# Shaping a nanobody against an RNase H domain

A methionine near the end of a helix stands out in this binding site, offering a long nonpolar side chain beside a stretch of isoleucine, leucine and polar residues. It belongs to the target, an RNase H type-1 domain-containing protein from unclassified Elusimicrobiota.

Target sequence: MKELVLYADGASRGNPGNAGIGVIVYDKTGKVVKTVSKYIGKTTNNVAEYNAFLTAFEEAEKLGAEKIKIFIDSELVFKQYLGEYKINNEALKVLLKKIRERVKVFSNVEVQHILRENNKEADKLANIALNIFEMGGG

Starting nanobody: QLQLVESGGGLVQAGGSLRLSCTASGSMNDAGWFRQGPGKEREFVAVIDYDGSYAYYVDSVKGRFTISRDNAKNTLYLQMNSLKSEDTAVYYCAAVSSVGGRTIYWGKGTRVTVSS

Predicted complex (target, then binder):
Amino acid sequence: MKELVLYADGASRGNPGNAGIGVIVYDKTGKVVKTVSKYIGKTTNNVAEYNAFLTAFEEAEKLGAEKIKIFIDSELVFKQYLGEYKINNEALKVLLKKIRERVKVFSNVEVQHILRENNKEADKLANIALNIFEMGGG
Amino acid sequence: QLQLVESGGGLVQAGGSLRLSCTASGSMNDAGWFRQGPGKEREFVAVIDYDGSYAYYVDSVKGRFTISRDNAKNTLYLQMNSLKSEDTAVYYCAAVSSVGGRTIYWGKGTRVTVSS
């Protein structure tokens, strides 16, 4: 639990549309220790991606991690996190501020941008949440 | 168009078990079970992803119900153990088709009655 690897993905069906998030958490041996599949309401693709990213930090903190590596497939979220892209959207600014405050609780944080085809498990979790909601479970 | 047919419902005493089946006319993506009790709205019971890697349950059935699938037979299962009177409902199979869009298909339901 000292070191965790996390994958996060947000998905929406429309922009805006029904949105879900998926987070999968591995320990350093590659064993799955937690999954999150959650409907988050109607929102934009970028808000969903930020919510998944924030959730990854929150779950790592709950699990008592000291060092984390988080994979995301949103180039916009990644570049805004790095400070390389400007943020003009107020909702995204709020979410990034929350994320930067969460970063401070860890002794080491690495965030890495990956291709969508390498983020399949988090994508499955986000889509499960959306399918449950749309099948009438919401 | 995906057609879903449920079977395995019936009358069972509390504490008993039933296994529901849902046979599809073609491949299913994510699939699940919903139920509607007398005078109630339809509620989520369980869902399983297309290859069976992840299953999710409503809290009231966790540890008692198990969802599973056999993709070679295009069949979805719900093993229901330790049945309670509040499990009395019509159980519906639902699935997303493996081809085309995100259309959700429903079966006509199978009745489960749990007697005290």

All structures and outcomes here come from computational predictions of the interface, not from measurements. Residues are numbered sequentially along each chain, without an antibody numbering scheme, and belong to the nanobody unless labelled as the target's.

At the start, F34, A94, I104 and W106 surround target M135, while F44 and V47 meet target I132. Y54 and Y56 lie against target L125, and D51 forms a salt bridge with target K124. Each variant is built from, and compared with, the best design so far, called the working design.

## 1. D49E/D51I

D49E/D51I is predicted to diminish binding sharply. In the working design, D49 rests against target I128 and D51 pairs with target K124. The mutations lengthen one acid and replace the other with a branched hydrocarbon. The variant cannot be placed reliably on the target, so its contacts are unknown.

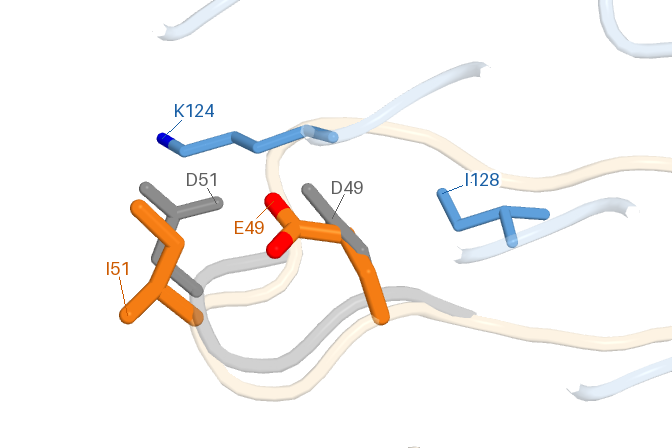
D49E/D51I near target K124 and I128, with old side chains gray, new ones orange and target residues blue. The close-ups each come from a single predicted structure, whose polar contacts are dashed; only those that persist from model to model count as bonds in the text.

## 2. Y56P

Y56P is predicted to be neutral and is not kept. The tyrosine hydrogen-bonds to target T35 and covers target L125 and I128, whereas proline only grazes target I128 and I132. Other contacts shift too: Y54 loses its hydrogen bond to target E121 but reaches target S37, and D30 and V47 settle against target I128. These gains may offset the losses.

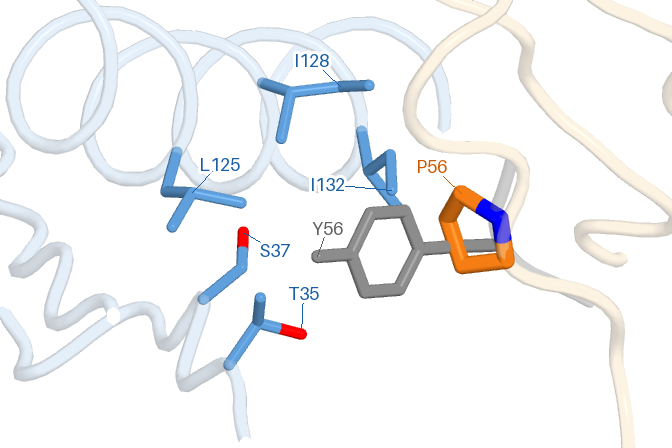
Y56P with target T35, S37, L125, I128 and I132.

## 3. N29D/I104V

With N29D/I104V, the modelled interface deteriorates. N29 has no persistent target contact, while I104 lies against target E134 and M135. The shorter valine may cover that surface less well, but the variant's placement is uncertain, and the added charge at position 29 could also contribute.

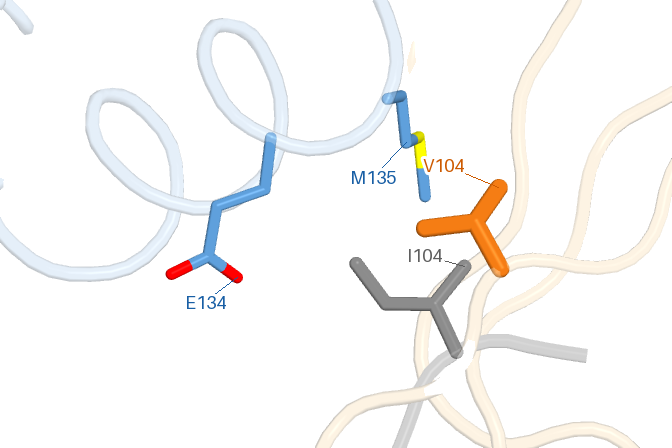
I104V beside target E134 and M135.

## 4. Y50W/I104T

Y50W/I104T is computed to be unfavorable. It enlarges the ring that leaned on target K124 and substitutes a small polar residue for the isoleucine beside target E134 and M135. Lost nonpolar contact is a plausible cause, though no dependable binding geometry emerges to confirm it.

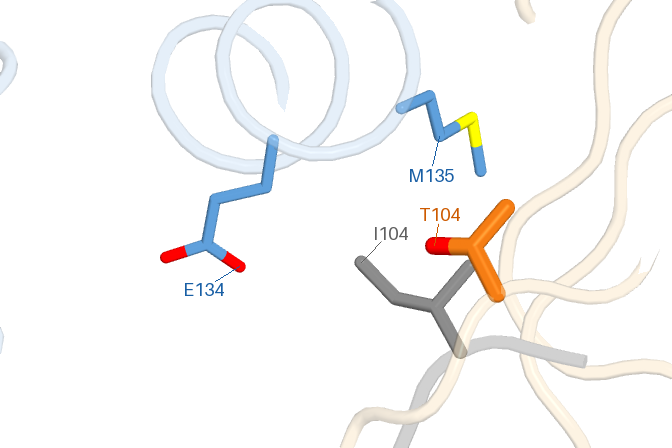
I104T beside target E134 and M135.

## 5. Y50L/D51A

Y50L/D51A leaves predicted binding about the same, so the starting sequence remains the working design. Neither new side chain holds on to target K124, and D49 loses contact with target I128. The D51 salt bridge thus appears dispensable here, unless replacing Y50 compensates for its loss.

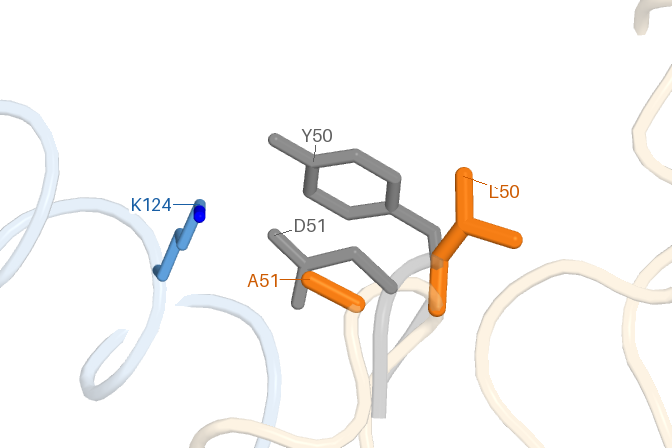
Y50L/D51A near target K124.

## 6. Y50K/G52A

Y50K/G52A is predicted to boost binding greatly, and the variant becomes the working design. The contacts do not explain this: Y50 touched target K124, but neither K50 nor A52 consistently touches the target. Alanine restricts the backbone more than glycine does and might steady the loop bearing Y54, although the two mutations are not tested separately.

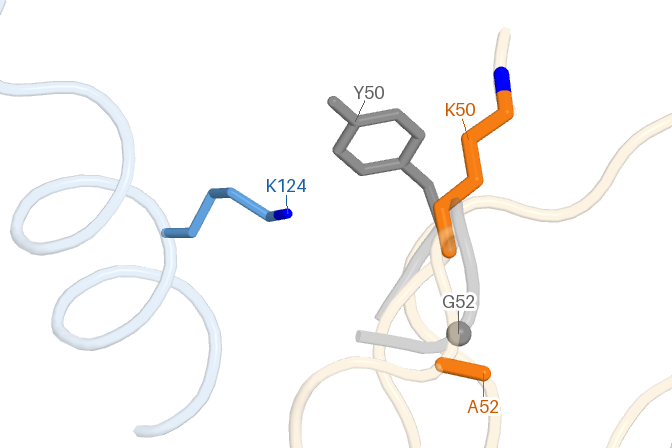
Y50K/G52A near target K124.

## 7. Y54D/I104L

Y54D/I104L is predicted to be strongly deleterious. In the working design, Y54 nestles among target I24, T35, L125 and I128 and hydrogen-bonds to target E121. Aspartate removes the ring and would bring a negative charge near that glutamate, while leucine changes the branching beside target M135. Either could hurt, and the variant finds no reliable orientation.

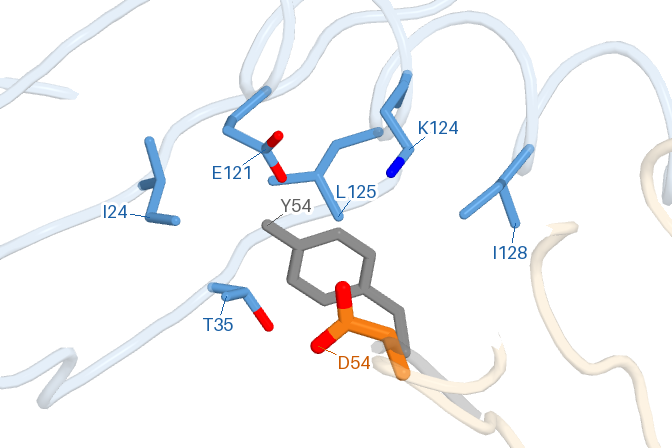
Y54D laid onto the working design's pose, with target I24, T35, E121, K124, L125 and I128.

## 8. S53T/Y56E

The modelled interface deteriorates markedly with S53T/Y56E. T53 gains a hydrogen bond to target K124, but E56 gives up the tyrosine's contacts with target T35, S37, L125 and I128 and meets target I132 instead. Y54 also loses target I24 and its hydrogen bond to target E121. A carboxylate probably suits this largely nonpolar patch poorly.

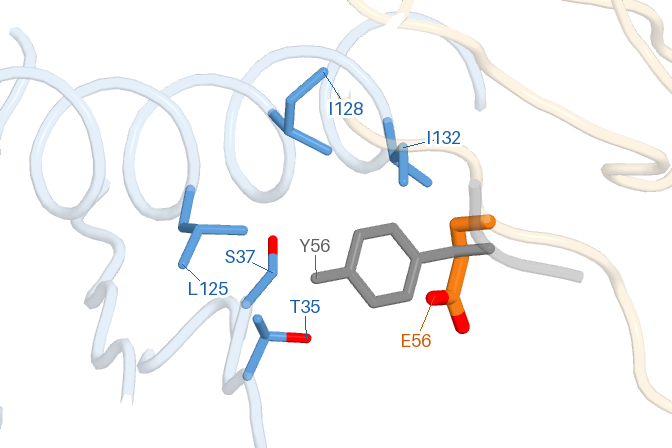
Y56E with target T35, S37, L125, I128 and I132.

## 9. S53T/T103R

S53T/T103R is computed to be favorable, and both mutations are carried forward. S53 only brushed target K124, and neither T53 nor R103 makes a lasting target contact, so the contacts offer no explanation. Because S53T also occurs in variant 8, Y56E is the likelier source of that earlier loss.

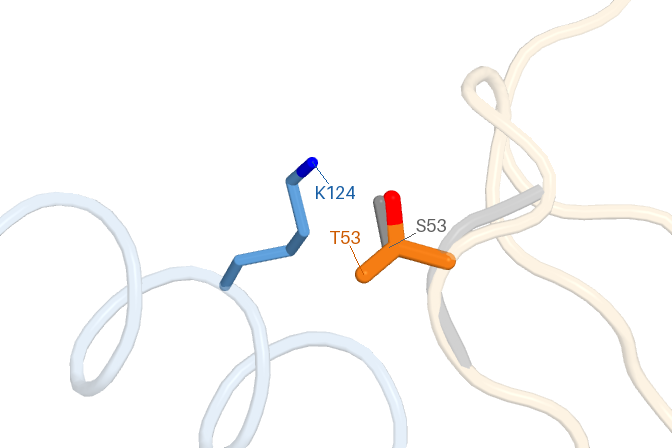
S53T near target K124.

## 10. D30W/R102N

D30W/R102N is predicted to diminish binding severely. D30 hydrogen-bonds to target N131, and R102 lies against target R13 despite their like charges. Tryptophan may break that bond and crowd the helix, outweighing any relief of repulsion, but the variant's position is too uncertain to tell.

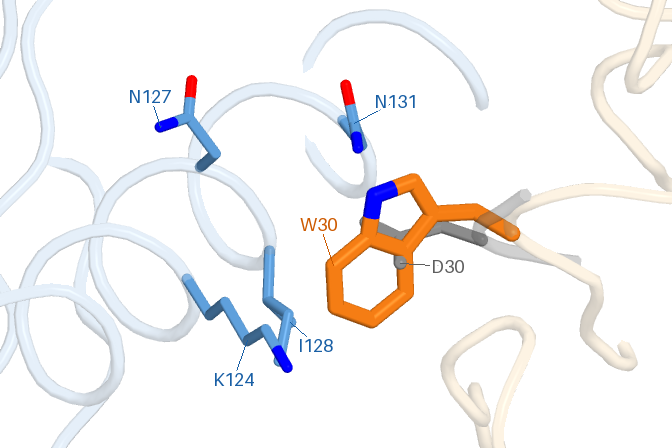
D30W with target K124, N127, I128 and N131.

## 11. A52G/R102P

A52G/R102P is predicted to be deleterious. Proline loses the arginine's contact with target R13, while position 52 still makes no regular target contact. The cost could come from restored glycine flexibility, the lost contact or proline's backbone constraint. Removing a like-charge pair does not guarantee a gain.

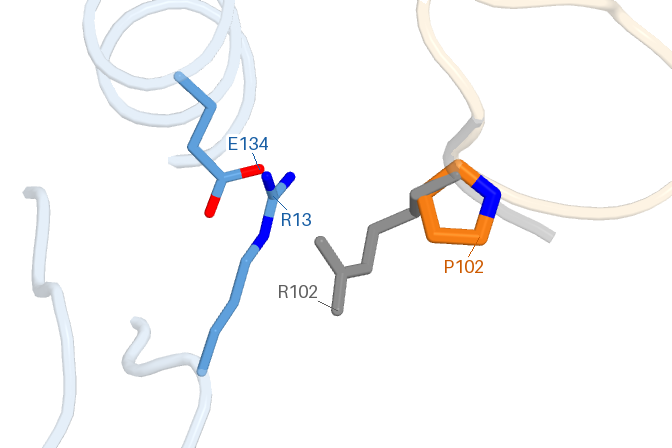
R102P near target R13 and E134.

## 12. Y54W/I104L

Y54W/I104L is computed to be highly unfavorable. Tryptophan is aromatic but lacks the hydroxyl that tyrosine can offer target E121, and it may be too bulky for the space by target I24 and L125. No convincing complex is predicted. Since I104L also appears in variant 7, its altered shape beside target M135 could contribute to both losses.

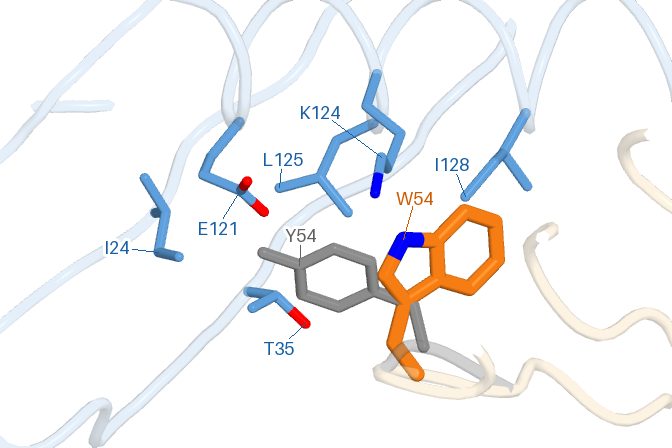
Y54W laid onto the working design's pose, with target I24, T35, E121, K124, L125 and I128.

## 13. I104Y

With I104Y the modelled interface improves, and the mutation joins the working design. Tyrosine keeps the isoleucine's contacts with target E134 and M135, extends across target N131, and hydrogen-bonds to target R13, N131 and E134. A ring with a polar tip seems well matched to this border between nonpolar and polar surface, enough to outweigh A94 losing touch with target M135.

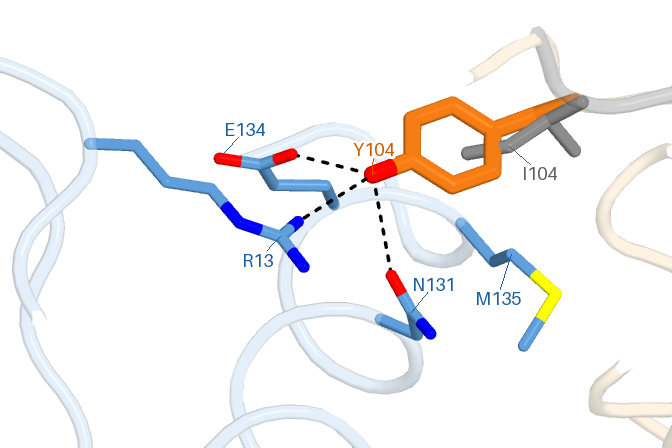
I104Y with target R13, N131, E134 and M135.

## 14. V47Y/Y104S

V47Y/Y104S is predicted to be very deleterious. Y47 spreads beyond target I132 to target I128, N131 and M135. S104 hydrogen-bonds to the backbone of target M135 but loses target R13, N131 and E134. Elsewhere, the salt bridges that D49 and D51 both make to target K124 in the working design disappear, suggesting that the local gains come with a shifted fit.

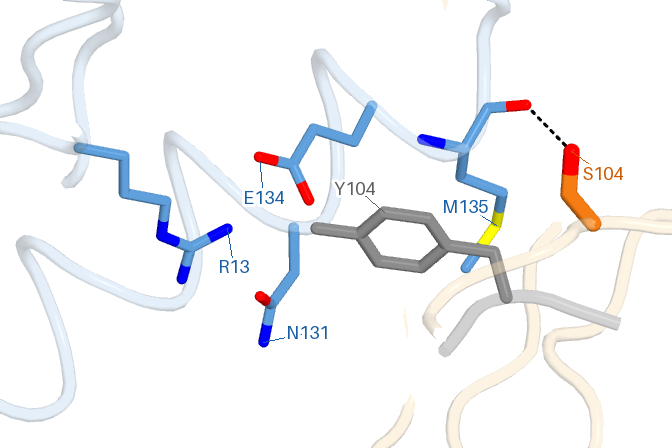
Y104S with target R13, N131, E134 and M135.

## 15. Y56T/V96I

Y56T/V96I makes the modelled interface deteriorate substantially. T56 touches target I132 in place of the tyrosine's broad patch around target T35 and L125. I96 meets target N131 and M135 as valine did, yet Y104 loses its hydrogen bonds to target R13 and N131. Both the missing ring and crowding by isoleucine are possible causes.

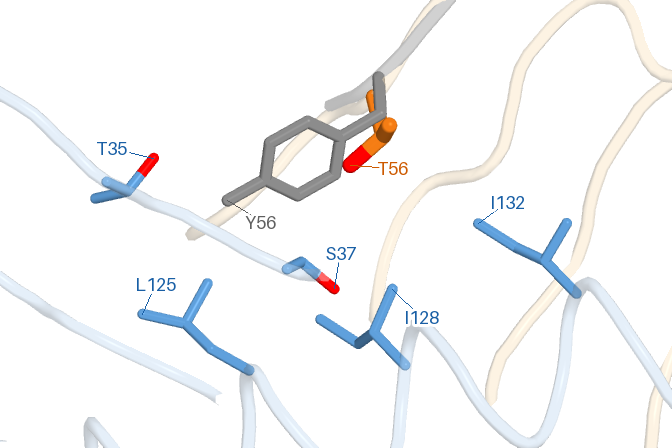
Y56T with target T35, S37, L125, I128 and I132.

## 16. Y54V/R102E

Y54V/R102E is computed to be strongly unfavorable. V54 still touches target E121, K124 and L125 but loses the hydrogen bond and no longer reaches target I24, T35 or I128. Y56 also slips off target T35, L125 and I128, so the tyrosines may support each other. E102, though opposite in charge to target R13, forms no stable pair with it.

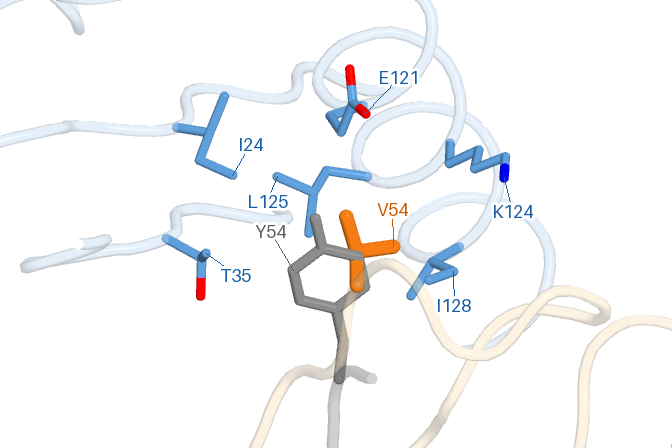
Y54V with target I24, T35, E121, K124, L125 and I128.

## 17. Y56N/Y104K

Y56N/Y104K is predicted to diminish binding greatly. N56 keeps none of the tyrosine's target contacts. K104 lies along target E134 and M135 without reproducing the hydrogen bonds of Y104 or forming a salt bridge. Losing rings at both ends of the site probably accounts for the decline, in unknown proportions.

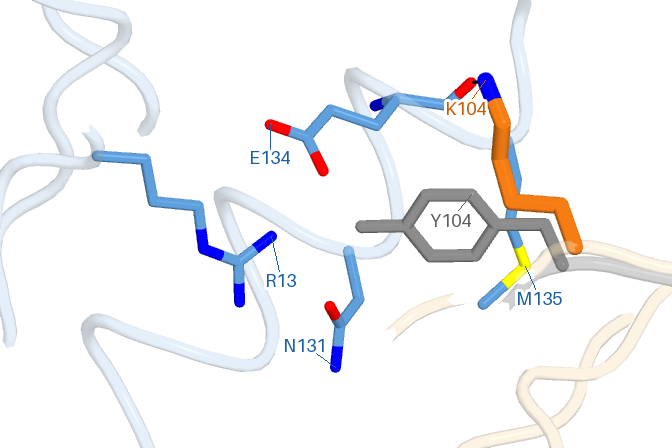
Y104K with target R13, N131, E134 and M135.

## What this target wants from a binder

The best design is variant 13, which carries Y50K/G52A/S53T/T103R/I104Y. Its interface is modelled with confidence, and it is predicted to bind far better than the start.

Final sequence: QLQLVESGGGLVQAGGSLRLSCTASGSMNDAGWFRQGPGKEREFVAVIDKDATYAYYVDSVKGRFTISRDNAKNTLYLQMNSLKSEDTAVYYCAAVSSVGGRRYYWGKGTRVTVSS

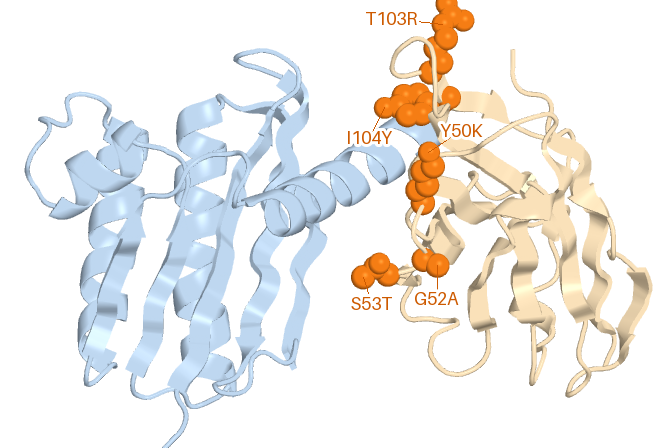
The final complex, with the target pale blue, the nanobody pale orange and side chains that differ from the start as orange spheres.

The predictions favor nonpolar cover for the target helix, with F44 and V47 on target I132 and F34, V96 and W106 around target M135. They also favor tyrosines where nonpolar surface adjoins hydrogen-bonding partners: Y54 by target E121, Y56 by target T35, and Y104 by target R13, N131 and E134. The evidence is cleanest for Y104, and more qualified for Y56, where proline is tolerated in the starting design.

At the edges, the favored design keeps D30 for target N131 and aspartates 49 and 51 for target K124. The pairs K50/A52 and T53/R103 are predicted to be beneficial without lasting contacts of their own. The predictions argue against smaller or charged replacements for the interface tyrosines and against large rings at positions 30 and 47, although these warnings rest on paired mutations.